# Design of a minibinder against a flavodoxin-like protein

The target is a flavodoxin-like fold domain-containing protein from Bacillales.

Target sequence: MNMAKVLYITAHPHDETVSYSMATAKAFIESYKEANPSDEVVHIDLYKENIPHIDADVFAGWGKLQSGAGFDTLSAEEQAKVARLNELSDQFVSADKYVFVSPLWNFSFPPVLKAYIDSVAVAGKTFKYTEQGPVGLLTDKKKLSHPSTWRILL

Starting binder sequence: MDDIKKSLKKALEALEELTGDDIETDEKLTPNSYKVENKKLGLSVEALYNEDENIVFIFIFEP

This is the structural model for those sequences.
Amino acid sequence: MNMAKVLYITAHPHDETVSYSMATAKAFIESYKEANPSDEVVHIDLYKENIPHIDADVFAGWGKLQSGAGFDTLSAEEQAKVARLNELSDQFVSADKYVFVSPLWNFSFPPVLKAYIDSVAVAGKTFKYTEQGPVGLLTDKKKLSHPSTWRILL
Amino acid sequence: MDDIKKSLKKALEALEELTGDDIETDEKLTPNSYKVENKKLGLSVEALYNEDENIVFIFIFEP
């Protein structure tokens, strides 16, 4: 029996007693769990998680690995950031469904959601660019094949 | 089919209770998506279907 894994990703500093989107999301998630008691729902609260920015340490770590260096040769900070980014993208790939809950500030996502999207939107792993825009690479479960997904996230 | 549509209905009912009596919502259904928007708050719920008509993504945004 194939049980789904759902990532419940919240990018809101307030909870459901203050935020309309968080209250709506809570009603959705509670109903989902009731209807799908065997499914795993993992809450990723982006205001509580360590979400590395793609910065100079990350570029340096990636550059060394691309040149054939062993992971153990990276600096401690490079290792920590690269490993955490890999953990986030692996978690994203392992899941079947995704719920994003976010305010829109200044016509955009909060900075922490953008950092999360950067960690999981990995060219060659989760999507690729085409002449018609980004397309998903996770076609074995057809979860990311639709172009609208990546237009929303990217 | 999982019961995502039932859960979406519960979310919309909760939204209606929070926003009051004269809530205008706008529904848009395409082959790949279902979107409901509360125009008074600009809050939106959008579900994207995969090729097997199962809902895979839910986006709940608040302006």
């Amino acid at each position: 029996m194939n049980m789904a894994k759902v990532l419940y990703i919240t990018a809101h500093p307030h909870d459901e007693t203050v935020s309309y989107s968080m209250a709506t999301a809570k009603a959705f998630i509670e109903s989902y769990k009731e209807a799908n008691p065997s499914d795993e729902v993992v809450h990723i609260d982006l205001y509580k998680e360590n979400i590395p920015h793609i910065d100079a340490d990350v570029f340096a770590g990636w550059g060394k690995l691309q040149s054939g260096a062993g992971f153990d040769t990276l600096s401690a900070e490079e290792q920590a950031k690269v490993a955490r980014l890999n953990e986030l993208s692996d978690q994203f790939v392992s899941a079947d469904k995704y719920v994003f809950v976010s305010p829109l500030w200044n016509f955009s996502f909060p900075p922490v959601l953008k950092a999360y999207i950067d960690s999981v939107a990995v060219a060659g792993k989760t999507f690729k660019y085409t002449e018609q825009g980004p397309v998903g690479l996770l076609t074995d479960k057809k979860k990311l094949s639709h172009p609208s997904t990546w237009r929303i996230l990217l | 089919m999982d019961d995502i549509k039932k859960s979406l209905k519960k979310a919309l009912e909760a939204l209606e209770e929070l926003t009051g009596d004269d809530i205008e919502t706008d529904e848009k259904l395409t082959p790949n998506s279902y979107k409901v928007e509360n125009k008074k708050l600009g809050l939106s719920v959008e579900a994207l279907y995969n090729e097997d008509e199962n809902i895979v993504f839910i986006f709940i945004f608040e302006p």

All structures and binding effects here come from computation, not measurement.

1. Predicted affinity with I4M, L8E, K10Q and A11M together: essentially unaltered. All four changes lie in the binder's first helix. Met4 keeps the contacts of Ile4 with target Phe28, Tyr32 and Lys97, and Met11 rests on target Thr24 and Phe28 as alanine does. Glu8 only grazes Phe28, which Leu8 packs against. Gln10 adds a hydrogen bond to target Ser31, while binder Ser7 loses its own and binder Glu62 loses its bond to the backbone of target Ser21. Gains and losses may cancel, and the starting design remains the parent sequence.

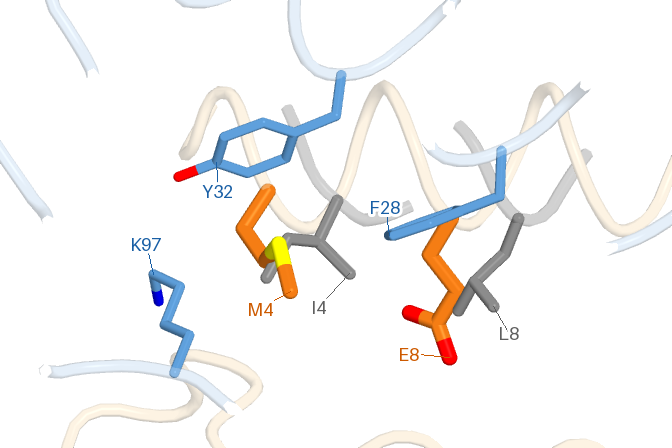
I4M and L8E beside target Phe28, Tyr32 and Lys97, with old side chains in gray, new ones in orange and target residues in blue. Here and below, any dashes link polar atoms that lie close in one sampled model; some don't hold up in repeat predictions, and the text doesn't count them.

2. Entry for D52E: relative to the parent sequence, predicted binding is about the same. In this binder loop, Asp52 hardly reaches target Lys142, whereas glutamate, one methylene longer, forms a salt bridge with it. A charge pair between flexible side chains may gain little once the costs of ordering them and displacing water are paid. Asp52 stays.

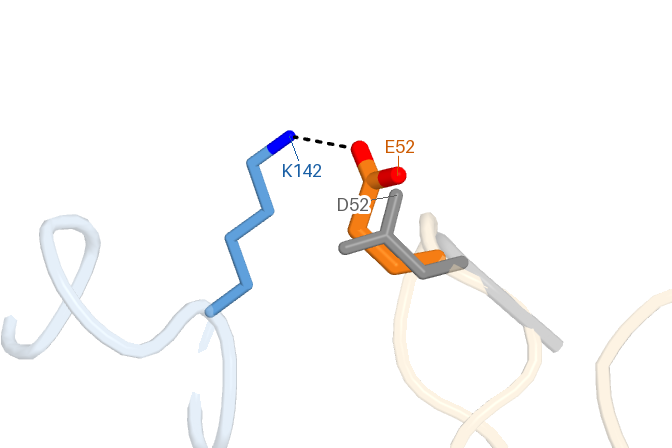
D52E beside target Lys142.

3. If I4L, L8M, I58E and E62F go ahead, the parent sequence is expected to be the better binder. The variant cannot be placed reliably on the target, so only the old contacts offer clues. In the binder's fourth strand, Ile58 packs against target Phe28 and Val99, and the Glu62 side chain hydrogen-bonds to target His12, Ser19 and Ser21. Glu58 would put a charge among hydrophobic groups, and Phe62 could not supply those hydrogen bonds. Either is a plausible cause, but neither is separated from the two helix changes near Phe28. None of the four is kept.

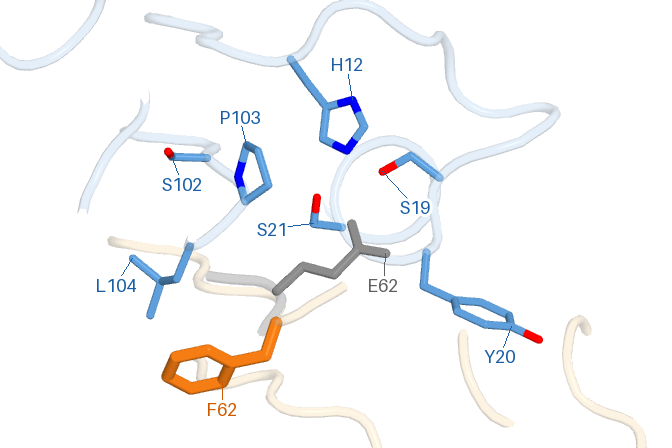
E62F, with the variant laid onto the earlier design's pose, near target His12, Ser19, Tyr20, Ser21, Ser102, Pro103 and Leu104.

4. As for D3V, the binder is predicted to bind about as well as before. Asp3, in the loop ahead of the binder's helix, touches target Ala35. Valine keeps that contact and also reaches target Tyr32, but this small hydrophobic addition seems too peripheral to matter. The parent sequence stands.

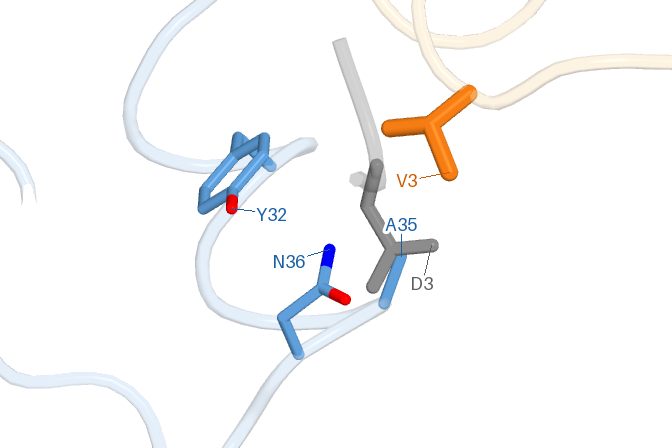
D3V, with the old binder laid onto the new pose, near target Tyr32, Ala35 and Asn36.

5. Bearing the L41H substitution, the binder holds the target with much the same computed strength. Leu41, in a binder loop, lies against target Tyr20, while the more polar histidine makes no lasting contact with the target. The leucine contact therefore looks dispensable, although removing it brings no benefit. Leu41 is retained.

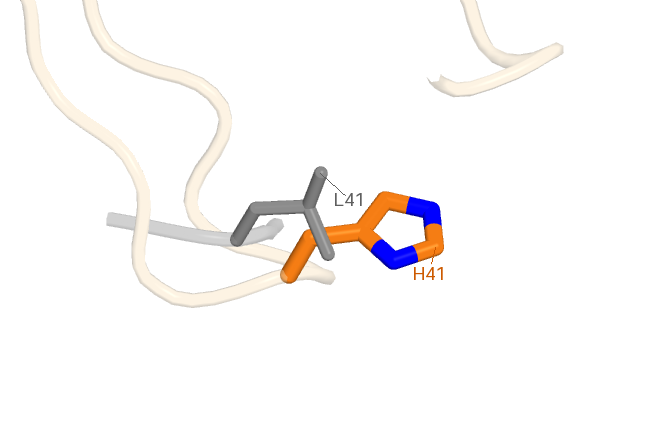
L41H, with the old binder laid onto the new pose and no target residue close enough to draw.

6. Regarding N32Q, the modelled binder grips the target much like the parent sequence. Binder Asn32, also in a loop, touches target His146 and hydrogen-bonds to it. Glutamine carries the same amide on a longer arm and finds no steady partner. As in step 2, a polar contact from a loop appears to count for little. The change is dropped.

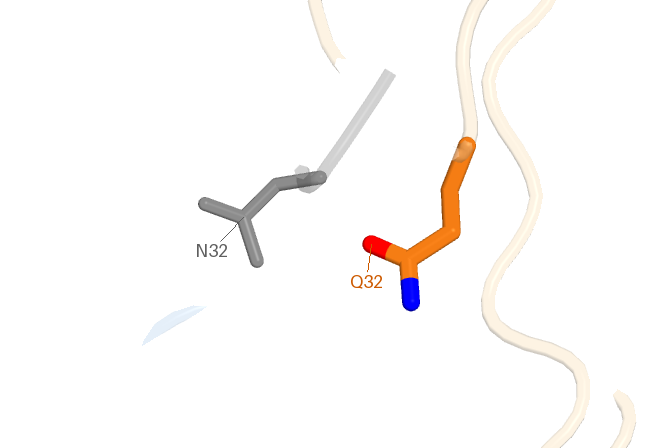
N32Q, with the old binder laid onto the new pose and no target residue within drawing range.

7. Predicted affinity with A11P: about the same. Binder Ala11 faces target Thr24 and Phe28, and proline adds target Ala27 to these. Earlier in the helix, binder Ile4 leaves Phe28, and binder Ser7 loses its hydrogen bonds to target Ser31 and the backbone of target Tyr32. Proline lacks the backbone NH that a helix needs, so a local distortion may offset the added packing. Ala11 stays.

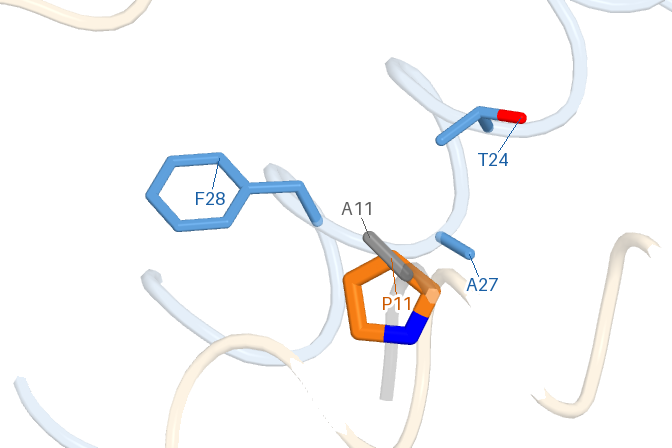
A11P against target Thr24, Ala27 and Phe28.

8. Entry for E62D: relative to the parent sequence, predicted binding improves. Near the end of the binder's fourth strand, Glu62 hydrogen-bonds to target His12, Ser19 and Ser21, including the Ser21 backbone, while its main chain pairs with target Ser102 and Leu104. Aspartate keeps all of this and adds a hydrogen bond to the backbone of target Tyr20. Tyr20 and Ser21 begin a target helix, where free backbone NH groups are natural partners for a carboxylate. The shorter side chain probably fits this site more closely and has less flexibility to lose. Asp62 enters the parent sequence.

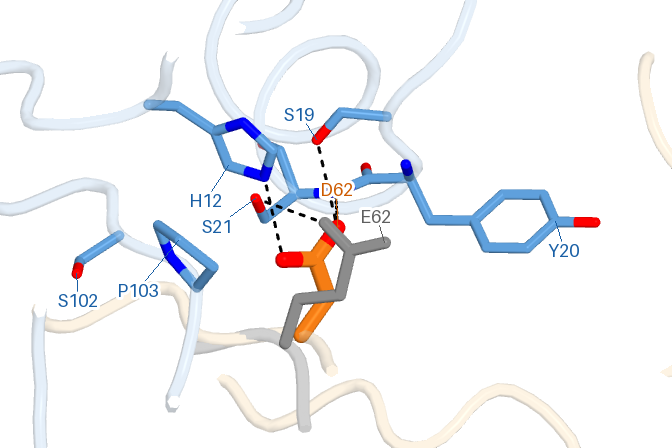
E62D among target His12, Ser19, Tyr20, Ser21, Ser102 and Pro103.

9. If S7L goes ahead, the parent sequence is expected to be outperformed. Ser7, in the binder's helix, touches target Phe28 and Ser31 and hydrogen-bonds to the latter. Leucine gives up that bond but packs against Phe28, Ser31 and target Tyr32, while binder Lys10 loses its packing on Ser31. Covering the aromatic face of the target helix with a larger hydrophobic side chain is apparently worth more than the hydrogen bond. Leu7 is carried forward.

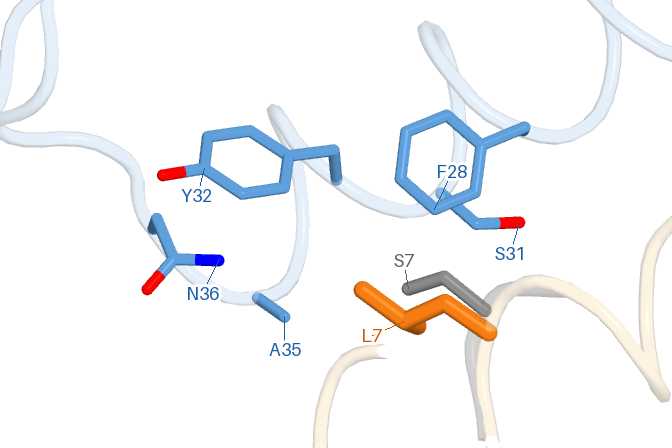
S7L near target Phe28, Ser31, Tyr32, Ala35 and Asn36.

10. As for L18R, N54E, I55N and F57L together, the binder ends up with better predicted binding. In its fourth strand, Phe57 contacts target Phe92, Tyr98, Phe100, Leu144 and Thr149. Leu57 releases the first two, keeps the others and gains target Trp150. In the preceding loop, Ile55 only brushes target Asp96, whereas Asn55 settles against Leu144. Binder position 54 stays at the fringe of target Asp96 and Lys97. In the helix, Leu18 has no stable target contact by this stage, and Arg18 just grazes target Ala23. Repacking around positions 55 and 57 is a plausible source of the gain, but no change is tested alone. All four join the parent sequence.

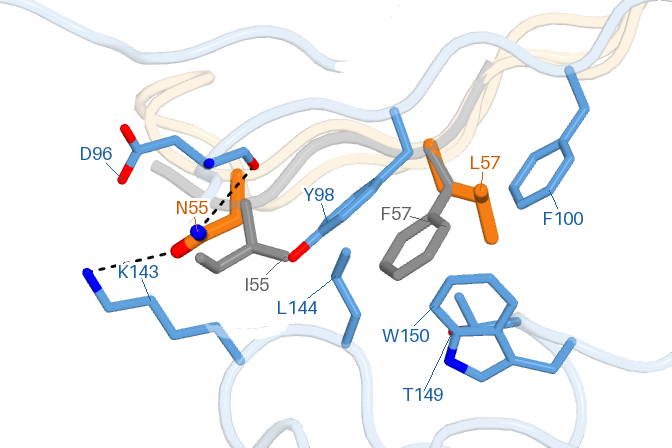
F57L and I55N near target Asp96, Tyr98, Phe100, Lys143, Leu144, Thr149 and Trp150.

11. Bearing the E46I substitution, the binder is predicted to bind less strongly. Glu46, in its third strand, scarcely meets target Ile152, and isoleucine makes no steady contact, so the direct contacts do not explain the result. Elsewhere, binder Arg18 gains a hydrogen bond to the backbone of target Thr17, and binder Leu48 reaches target His146 and Ser148. However, binder Asn55 and Leu57 lose target Leu144 and Trp150 respectively, and binder Val56 loses its backbone pairing with target Asp96. The change may shift how the start of the fourth strand sits. Glu46 stays.

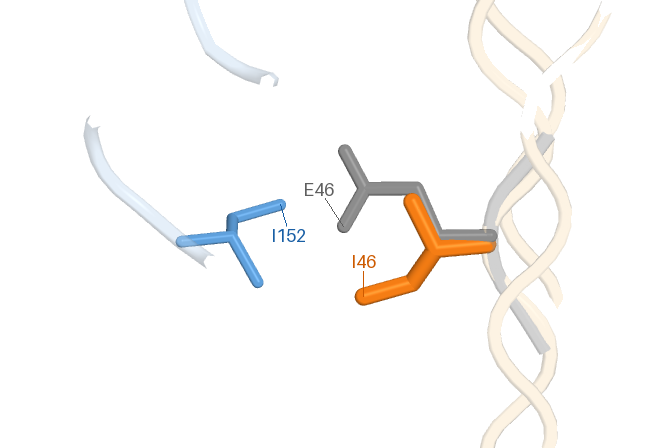
E46I beside target Ile152.

12. Regarding P63N, computed binding is much like that of the parent sequence. The binder's last residue, Pro63, lightly touches target His12, Pro103 and Leu104. Asparagine rests more firmly on Leu104, but a contact at a chain end, which is often mobile, seems to add little. Pro63 is retained.

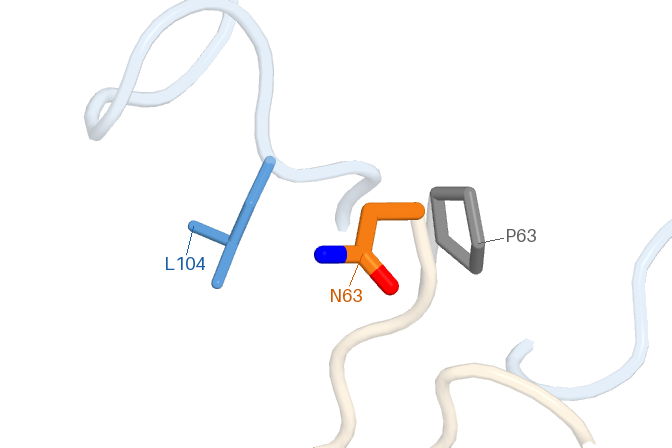
P63N beside target Leu104.

13. Predicted affinity with M1E, I4Y, L8M and K10R together: severely compromised. Binder Glu1 loses the contact that Met1 makes with target Asn36. In the helix, Ile4 packs against target Phe28 and Tyr32, whereas Tyr4 instead touches and hydrogen-bonds to target Lys97. Met8 still meets Phe28, and Arg10, like lysine, only skims target Ser31. Binder Leu12, Leu43 and Asn55 lose target Thr24, Tyr20 and Leu144 respectively, although binder Leu57 gains target Tyr98 and binder Ile60 gains target Val101. Tyrosine may be too bulky for position 4 and displace the helix, but its effect is not isolated. The whole set is discarded.

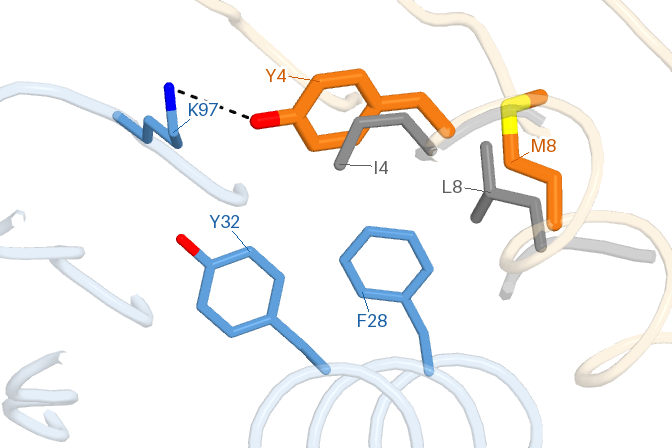
I4Y and L8M near target Phe28, Tyr32 and Lys97.

14. Entry for F61Y: relative to the parent sequence, predicted binding deteriorates. Phe61, in the binder's fourth strand, sits against target Ser102, Leu104 and Ile152, and tyrosine keeps only Leu104. Binder Leu48, Asn55 and Leu57 also lose target Thr149, Leu144 and Trp150 respectively. New contacts from binder Arg18 to target Thr17 and binder Glu46 to target Ser145 do not appear to compensate. The added hydroxyl probably fits poorly in this largely nonpolar site and moves the ring. Phe61 stays.

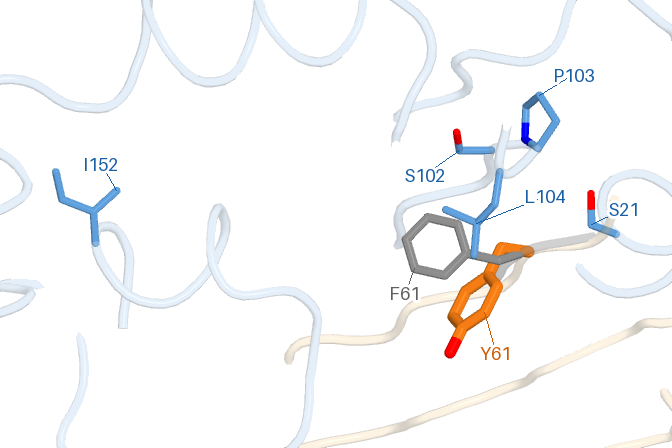
F61Y among target Ser21, Ser102, Pro103, Leu104 and Ile152.

15. If L48F goes ahead, the variant is expected to roughly match the parent sequence. Leu48, in the binder's third strand, lies on target Thr149, and phenylalanine lies instead on Ile152, about a turn along the same target helix. This looks like an even exchange of packing, and Leu48 is kept.

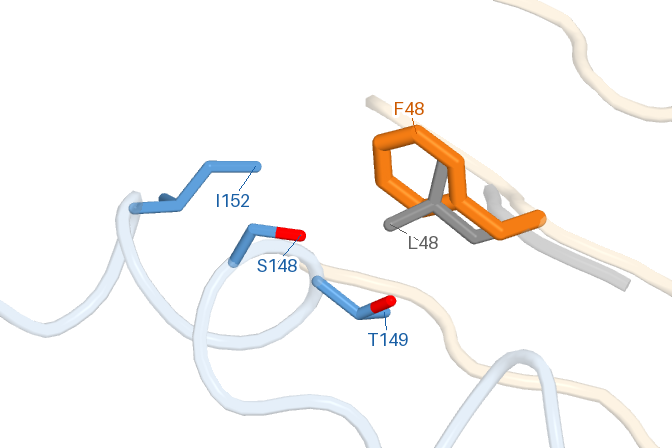
L48F near target Ser148, Thr149 and Ile152.

16. As for D62E, the binder ends up with far weaker predicted binding. This change reverses step 8 in the current parent sequence. Glutamate keeps the hydrogen bonds to target Ser19, Tyr20 and Ser21 and the strand pairing, and adds packing against target Ser19 and Pro103, but loses the bond to target His12. Binder Leu43, Leu48 and Leu57 lose target Tyr20, Thr149 and Trp150 respectively, while Leu57 gains target Tyr98. Glutamate does reach His12 in the starting design, so that bond alone cannot explain the preference for aspartate in both steps. More likely, the extra methylene is awkward to accommodate and here disturbs packing elsewhere. Asp62 stays.

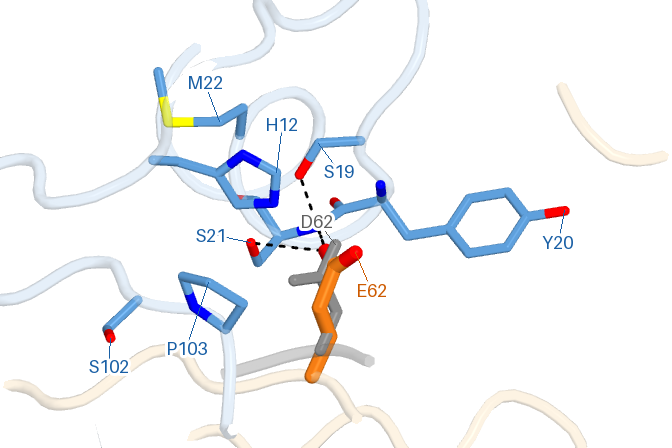
D62E among target His12, Ser19, Tyr20, Ser21, Met22, Ser102 and Pro103.

The best design is the parent sequence set at step 10, carrying S7L, L18R, N54E, I55N, F57L and E62D. It is predicted to bind far better than the starting design, and its interface is modelled with confidence.

Final binder sequence: MDDIKKLLKKALEALEERTGDDIETDEKLTPNSYKVENKKLGLSVEALYNEDEENVLIFIFDP

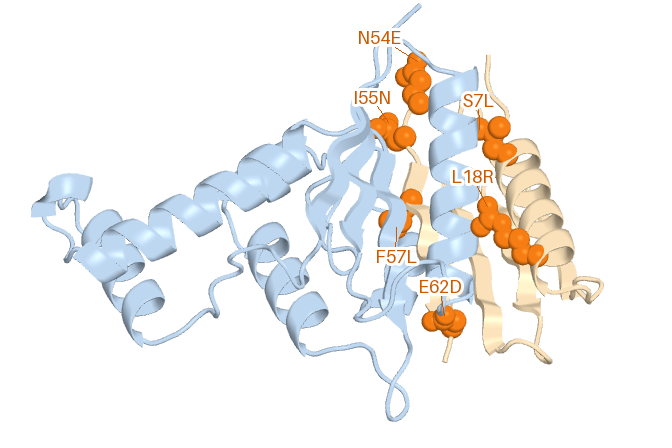
The whole final complex, with the target in pale blue, the binder in pale orange and side chains that differ from the start as orange spheres.

The predictions favor a binder that extends the target's sheet, with the backbone of binder positions 56 to 62 pairing along target Asp96 to Leu104. Most of this strand should be hydrophobic. On one face, binder Ile58 meets target Phe28 and Val99, and binder Ile60 meets target Ser21, Thr24 and Ala25. On the other, binder Leu57, Phe59 and Phe61 cover target Phe100, Leu104 and the helix from Thr149 to Leu153. The clearest preference is for aspartate at binder position 62, where a short carboxylate engages target His12 and Ser19 to Ser21.

On the binder's helix, the predictions favor aliphatic side chains facing target Phe28 and Tyr32. Leu7 is supported by a single change, while the case for Ile4 rests on contacts and grouped changes. Binder positions 3, 11, 32, 41, 48, 52 and 63 tolerate the substitutions tried without a predicted gain.

The predictions argue against glutamate at binder position 62, tyrosine at 61 and isoleucine at 46, even though that last position hardly touches the target. A charge at 58, an aromatic ring at 62 and tyrosine at 4 also look best avoided, with less certainty because each is tried only alongside other changes.